Designing a minibinder against 1,4-dihydroxy-6-naphthoate synthase

How does a small protein grip a surface where acids, lysines and aromatic rings lie side by side? Covering nonpolar atoms is generally favorable, but stripping water from a charge is costly unless a partner replaces it. That is the problem at this site on 1,4-dihydroxy-6-naphthoate synthase from Eubacteriales.

Target sequence: MYDDLYCKVFVDTDMDYEKLFALLINCIDGKKEAVNYIITEWCDISVQKNKEYNVEQYLLDSTDFLYWKYYLDIEPHNIEESQYIKNIANLLSCLKGCCKGVIIACDFEDEVNGMM

Starting minibinder, 93 residues: NRYYPTKKERIAARAILAQIFLEVLEEPLPVDAETLYEYAEEFEVPPEDAEAVADIVEDYIRAYEDVDGGDGIRVIIYEEDGETVYEIEYVPQ

Co-folded model of the target and the binder:
Amino acid sequence: MYDDLYCKVFVDTDMDYEKLFALLINCIDGKKEAVNYIITEWCDISVQKNKEYNVEQYLLDSTDFLYWKYYLDIEPHNIEESQYIKNIANLLSCLKGCCKGVIIACDFEDEVNGMM
Amino acid sequence: NRYYPTKKERIAARAILAQIFLEVLEEPLPVDAETLYEYAEEFEVPPEDAEAVADIVEDYIRAYEDVDGGDGIRVIIYEEDGETVYEIEYVPQ
């Protein structure tokens, strides 16, 4: 259905990078593959510090996810599309339990948001 | 508004990053905005997409800040004449 299953996930949290990285590994049952990279049987996740993060902009409007501390780049592998979308929704639900905000941006975001 | 890169942009950025890391194996490499635009041109990235591709590559390079040779890569970030420069070097494991 979708030609591109990449998704970008903006994360608002007071956790430092290492703590967020550990949370992600626990949420997805993943393994650290590199400095900022987690791999599972069905996806890989790159955990990025958002260069646009600015504490003053964040304090002016903490709902503007473009200024949140972190974002994730997620790509699928070895998984059927409908199961991948379901797994992404489950991951976001796990993150929302521990983070102040989680916003997905991708071609299939309406389907993910509809499962939540 | 689009808040995420296109597939073409991500593929180009990964190819450019791979080339940078290959070149770093031979000697340290200073990378600034001009350097990233030169790589985008070399990889035939359309001019209208070059900034987006360069931003993605820059973000990947920044991931190595403060990790002191993680994955065999060390990045030192500094300012020179108002420009951000990434000094990238290979650190044997």

Every structure and binding effect here is inferred by computation, and none is measured. Each mutant is built on the running best and compared with it, and its substitutions are dropped unless stated otherwise. Target residues are always marked as such; all others belong to the binder.

1. Problem: Loop residue G70 grazes target V35. How is predicted binding affected by G70->A? Solution: Negatively. A70 makes no lasting contact, and although D59 gains a salt bridge to target K51, Y3 leaves target F10. The loop may need glycine's flexibility, but the contacts do not settle the cause.

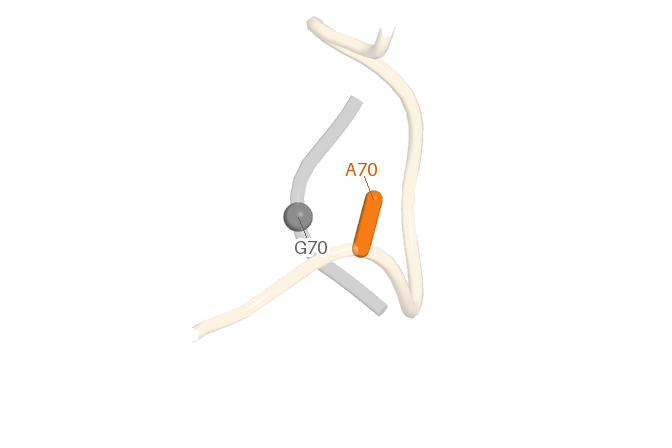
G70->A, with the old binder laid onto the new pose, the old side chain gray and the new orange; target residues, blue in other close-ups, are too distant to draw. Only one of the repeated predictions is pictured each time, with dashes for its possible hydrogen bonds; some don't hold up in repeat predictions, and the text doesn't count them.

2. Problem: R10, in helix 1, forms salt bridges with target D4 and E75 and rests against target Y6. Is R10->F something I'd regret ordering, going by the prediction? Solution: Probably; predicted binding gets much worse. The binder can no longer be placed reliably, likely because a neutral ring cannot pair with the acids.

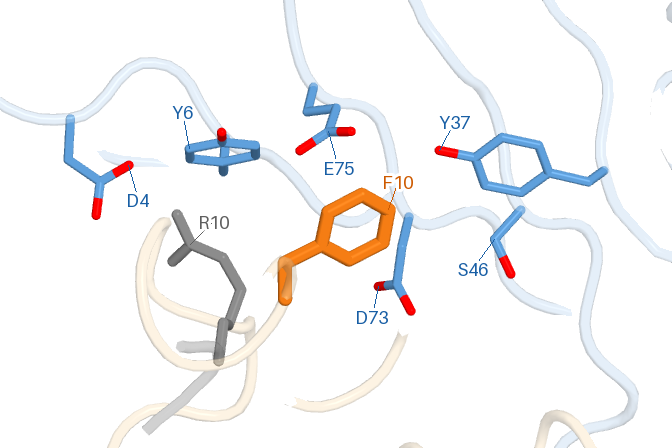
R10->F among target D4, Y6, Y37, S46, D73 and E75.

3. Problem: Loop residue Y4 lies against target Y6, K8, A105 and C106 and hydrogen-bonds to target D107. E58, in helix 3, brushes target K51. Judge the Y4->V/E58->W mutant: does predicted binding drop? Solution: No, it holds about steady. V4 retains target Y6 and A105, while W58 has no stable partner. New packing, of Y3 against target A105 and Y60 against target N36, may offset the losses.

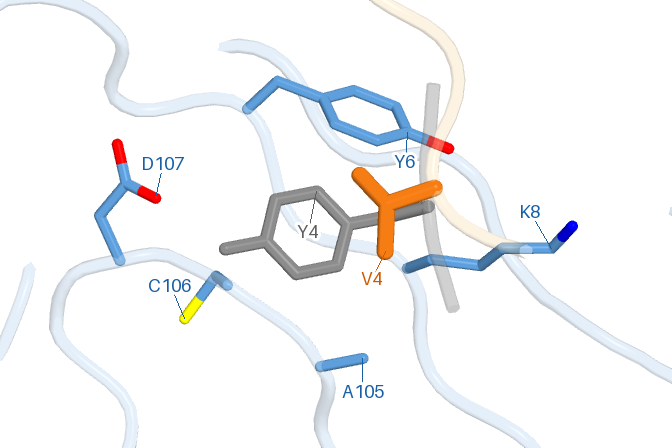
Y4->V beside target Y6, K8, A105, C106 and D107.

4. Problem: R62, in helix 3, just reaches target K51. Loop residue D71 sits against target A34 and V35, hydrogen-bonding to the latter's backbone. How is modelled binding affected by R62->Y/D71->Y? Solution: Very negatively. Y62 leans on target K49 and K51, but Y71 loses its hold on the target. The missing loop contacts are a plausible cause, though neither substitution is tested alone.

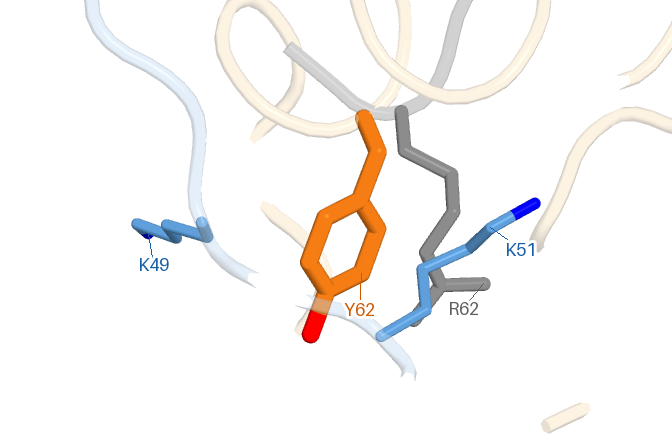
R62->Y beside target K49 and K51.

5. Problem: Loop residue R2 makes only glancing contact with target D107. Would I expect to regret ordering R2->L? Solution: Probably; computed binding is far weaker. L2 finds no regular partner and Y3 parts from target F10, though R14 and Y60 gain contacts. Arginine's charge may help near the acid, but so faint a contact hardly explains the loss.

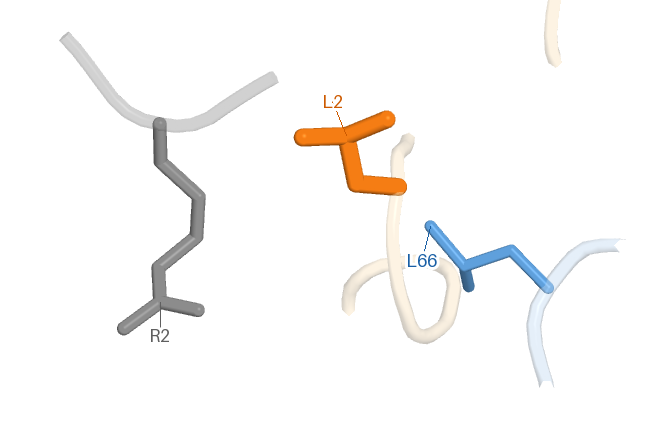
R2->L near target L66, with the old binder laid onto the new pose.

6. Problem: D55, in helix 3, forms a salt bridge with target K51. Judge the D55->L mutant: does modelled binding drop? Solution: No, it stays about level. L55 merely skims that lysine. The bridge seems to contribute little, as often happens when water competes for both charges.

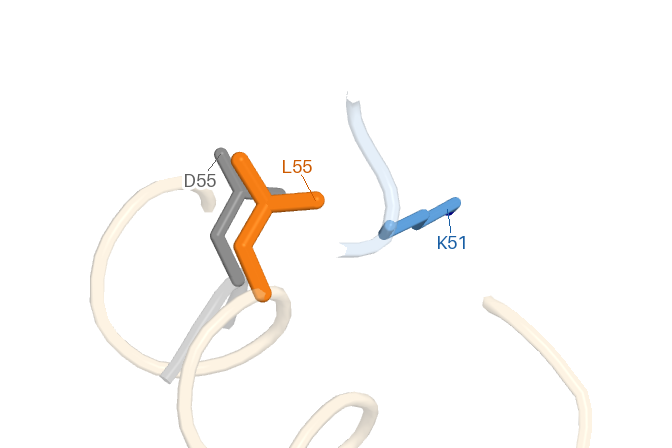
D55->L beside target K51.

7. Problem: R10 engages target D4, Y6 and E75, while D55 pairs with target K51. How is predicted binding affected by R10->L/D55->E? Solution: Negatively, by a wide margin. No dependable arrangement of the complex emerges. Since position 55 tolerates losing its charge altogether, removing the arginine is the likelier cause.

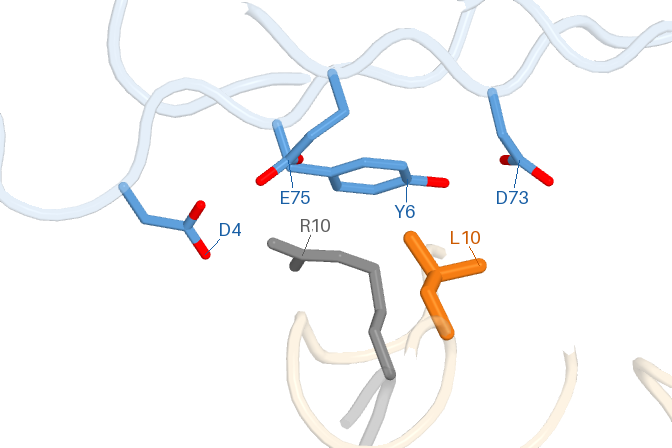
R10->L among target D4, Y6, D73 and E75.

8. Problem: R10->N puts a small polar amide where arginine meets target D4, Y6 and E75. Is it an order I'd expect to regret? Solution: Probably; predicted binding falls steeply. The binder's placement becomes uncertain, suggesting that polarity cannot stand in for arginine's reach and positive charge.

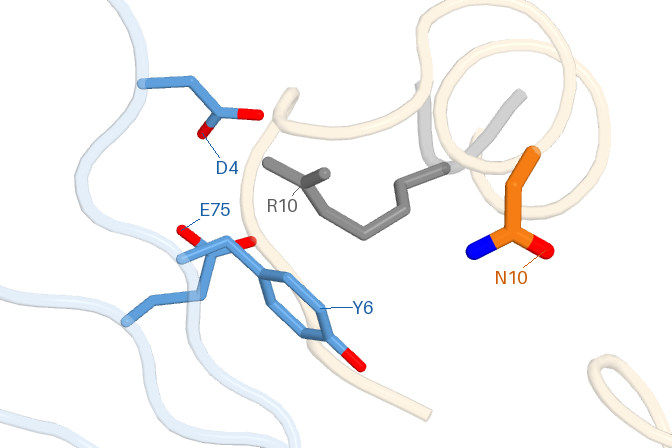
R10->N laid onto the earlier design's pose, with target D4, Y6 and E75.

9. Problem: R14, in helix 1, grazes target E75, and Y60, in helix 3, lightly touches target S46, Q48 and D73. Judge the R14->K/Y60->W mutant: does computed binding drop? Solution: No, it climbs, and both substitutions enter the running best. K14 forms a salt bridge with target E75, while W60 spreads over target N36, Y37, S46 and Q48. A better-placed charge, a broader ring or both could be responsible.

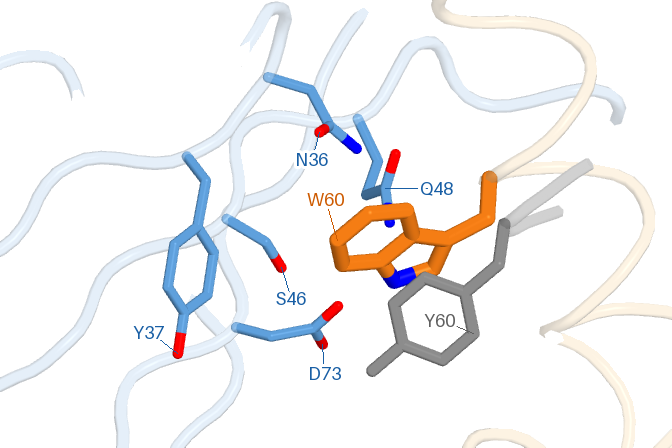
Y60->W among target N36, Y37, S46, Q48 and D73.

10. Problem: D59, in helix 3, touches target K51 and Y71 and hydrogen-bonds to that tyrosine. How is predicted binding affected by D59->N? Solution: Positively, making this the running best. N59 keeps those contacts, adds packing with target Q48 and K49, and hydrogen-bonds to the target backbone at K51 and, through its own backbone, at K49. E65 also pairs with target K49. Unlike a carboxylate, an amide can donate hydrogen bonds, which may seat the helix more closely.

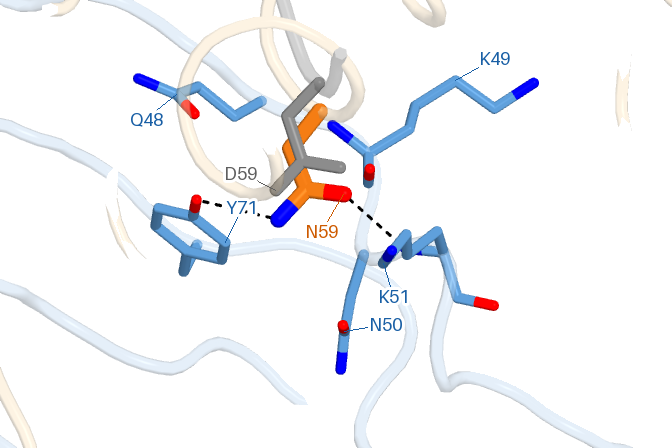
D59->N beside target Q48, K49, N50, K51 and Y71.

11. Problem: Loop residue P5 rests on target Y6, and A63, in helix 3, on target Y17 and N36. Would the prediction make me regret ordering P5->N/A63->Y? Solution: Probably; modelled binding gets much worse. The complex has no trustworthy geometry. Losing proline may loosen the loop, or tyrosine may crowd the interface; this mutant cannot separate the two.

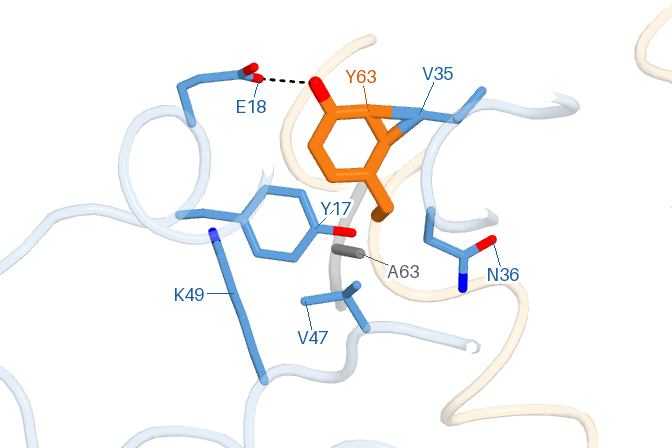
A63->Y among target Y17, E18, V35, N36, V47 and K49.

12. Problem: In the running best, E58 lies against target K51 and forms a salt bridge with it. Judge the E58->Q mutant: does predicted binding drop? Solution: Yes, sharply. Q58 hardly reaches the lysine, and K14, N59 and W60 also lose contacts. The charge may now steady the interface. Its earlier, tolerated replacement by tryptophan, alongside Y4->V, comes in a design without this bridge.

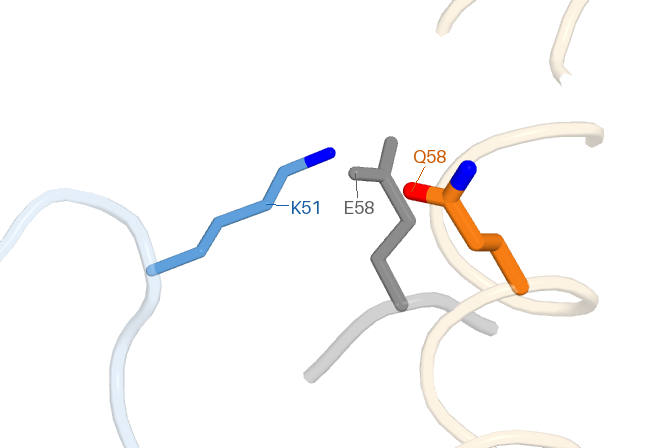
E58->Q beside target K51.

13. Problem: Loop residue V67 nestles against target Y17, E18 and V35. How is computed binding affected by V67->A? Solution: Very negatively. The binder finds no well-defined seat, probably because alanine is too small to cover the nonpolar surface that valine's branches reach.

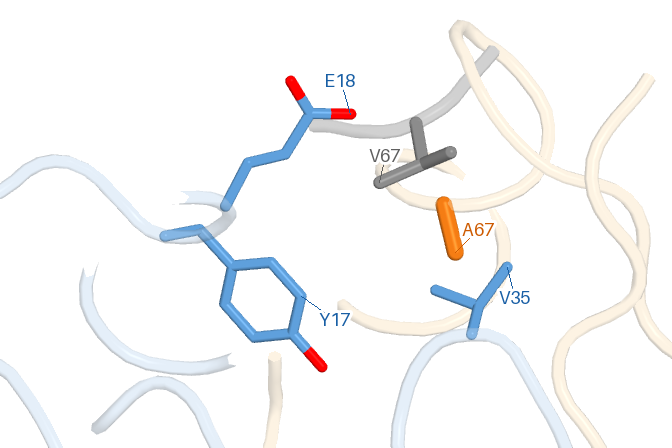
V67->A laid onto the earlier design's pose, with target Y17, E18 and V35.

14. Problem: N59 hydrogen-bonds to target K49, K51 and Y71, while R62 lies along both lysines. Is N59->D/R62->W something I'd expect to regret ordering? Solution: Probably; predicted binding is far poorer. D59 bridges to target K51 and still bonds to target Y71, but its backbone bonds vanish, as does D55's salt bridge. W62 keeps both lysine contacts. Undoing the favorable amide likely hurts, and tryptophan may add to the cost.

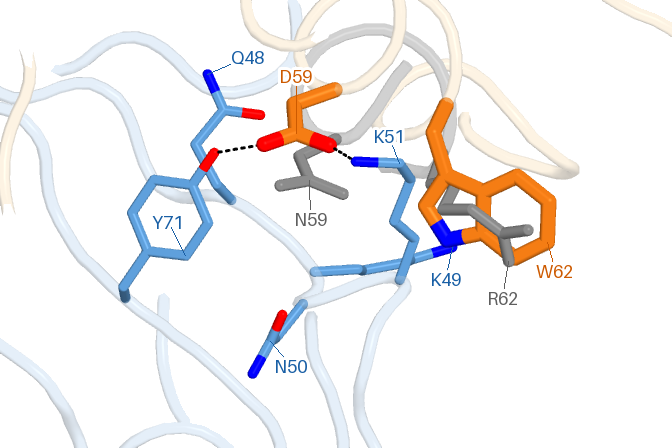
N59->D/R62->W beside target Q48, K49, N50, K51 and Y71.

15. Problem: Y4 contacts target Y6, K8 and A105 through D107, and D71 holds target A34 and V35. Judge the Y4->L/D71->E mutant: does modelled binding drop? Solution: Yes, a long way. The binder shifts: L4 moves to target D44, S46 and D73 through E75, Y3 abandons target F10, F65 and L66, and E71 only brushes target K32. Since a mutant with V4 holds steady and one with Y71 does not, position 71 is suspect, though never isolated.

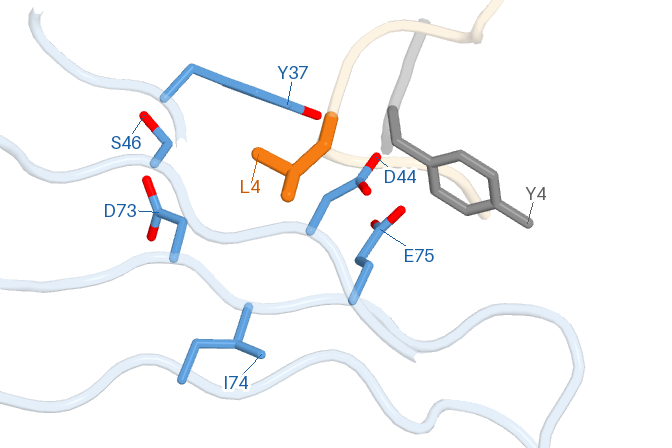
Y4->L near target D44, S46, D73, I74 and E75, with the old binder laid onto the new pose.

16. Problem: P30, in strand 1, has no persistent target contact, while A63 touches target Y17 and N36. How is predicted binding affected by P30->L/A63->L? Solution: Positively, and both substitutions join the running best. L63 keeps alanine's partners and adds target V47, K49 and Y70, and D66 gains a hydrogen bond to target Y70. L30 remains unengaged. Fuller packing at 63 is the natural explanation, but an effect of L30 on the fold cannot be excluded.

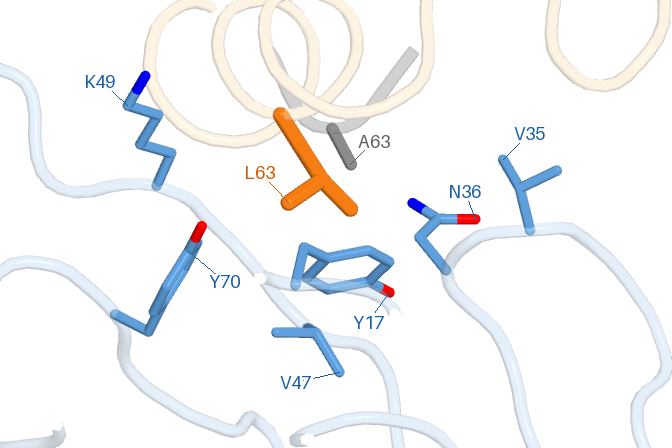
A63->L among target Y17, V35, N36, V47, K49 and Y70.

17. Problem: R10 still bridges target D4 and E75 beside target Y6. Should I expect to regret ordering R10->W? Solution: Probably; computed binding weakens greatly. W10 touches target Y6, S46 and D73 and hydrogen-bonds to target E75, but the salt bridges disappear and helix 3 loses contacts with target K49 and K51. Extra packing apparently cannot repay the lost charge.

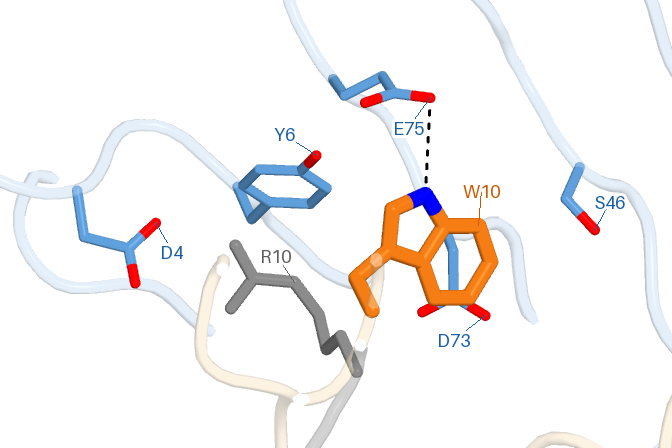
R10->W among target D4, Y6, S46, D73 and E75.

18. Problem: L63 sits among target Y17, N36, V47, K49 and Y70, and E65, also in helix 3, pairs with target K49. Judge the L63->K/E65->D mutant: does predicted binding drop? Solution: Yes, severely. K63 retains only target N36, D65 scarcely meets target K49, and K14 and N59 lose contacts. A positive charge probably suits this partly nonpolar, lysine-flanked spot poorly, and the shorter acid may contribute too.

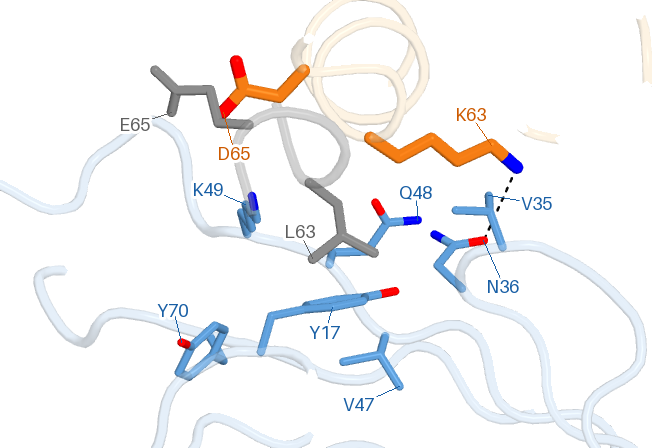
L63->K/E65->D near target Y17, N36, V47, K49 and Y70.

19. Problem: R10 holds target D4, Y6 and E75, while I56, in helix 3, grazes target Q48. How is modelled binding affected by R10->I/I56->K? Solution: Very negatively. No reliable complex results. Losing arginine would suffice to explain this, judging by the other substitutions at 10, so the effect of K56 is unknown.

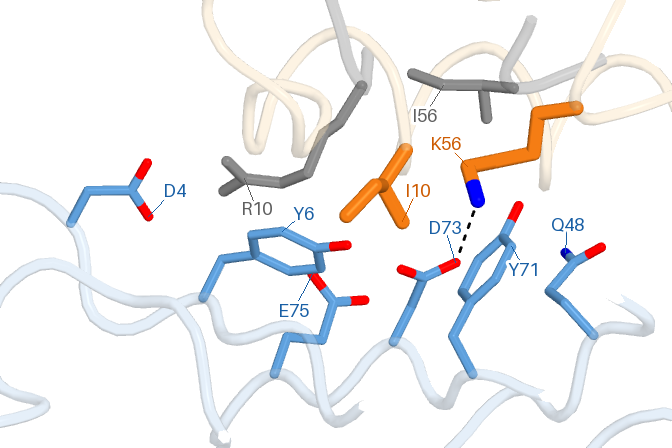
R10->I/I56->K with target D4, Y6, Q48, Y71, D73 and E75.

The best design overall is mutant 16, which carries R14->K/P30->L/D59->N/Y60->W/A63->L and is predicted to bind far better than the start, with a confidently modelled interface.

Final sequence: NRYYPTKKERIAAKAILAQIFLEVLEEPLLVDAETLYEYAEEFEVPPEDAEAVADIVENWIRLYEDVDGGDGIRVIIYEEDGETVYEIEYVPQ

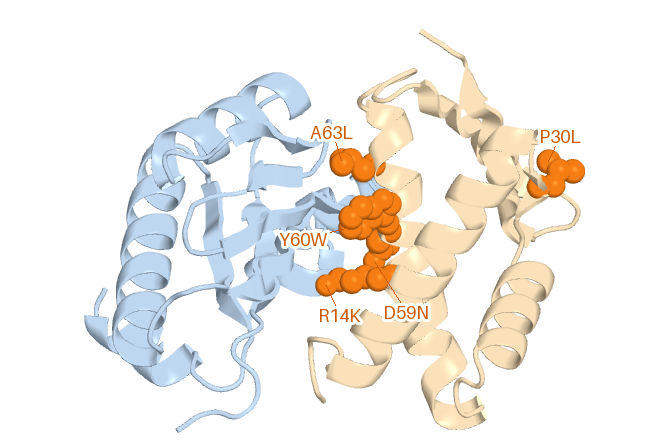
The final complex, with the target pale blue, the binder pale orange and side chains that differ from the start as orange spheres.

What does this target want? The predictions most consistently favor arginine at 10, reaching target D4 and E75; every mutant with an aromatic, aliphatic or neutral polar replacement fares much worse. Along helix 3, they favor an acid at 58 for target K51 and asparagine at 59 for the neighboring target backbone and target Y71. In the following loop, they favor valine at 67 against target Y17 and V35, and glycine at 70. They also prefer arginine to leucine at 2, for unclear reasons.

With less certainty, because the evidence comes from paired substitutions, they favor lysine at 14 for target E75, tryptophan at 60 across target N36, S46 and Q48, leucine at 63 near target Y17, V47 and Y70, and aspartate at 71 by the backbone of target V35. Y3, Y4 and P5 supply further packing, although position 4 shows some latitude, as does 55. The predictions advise against neutralizing 10 or an engaged 58 and against shrinking 67, and suggest caution with aromatics at 62 and with tyrosine or lysine at 63.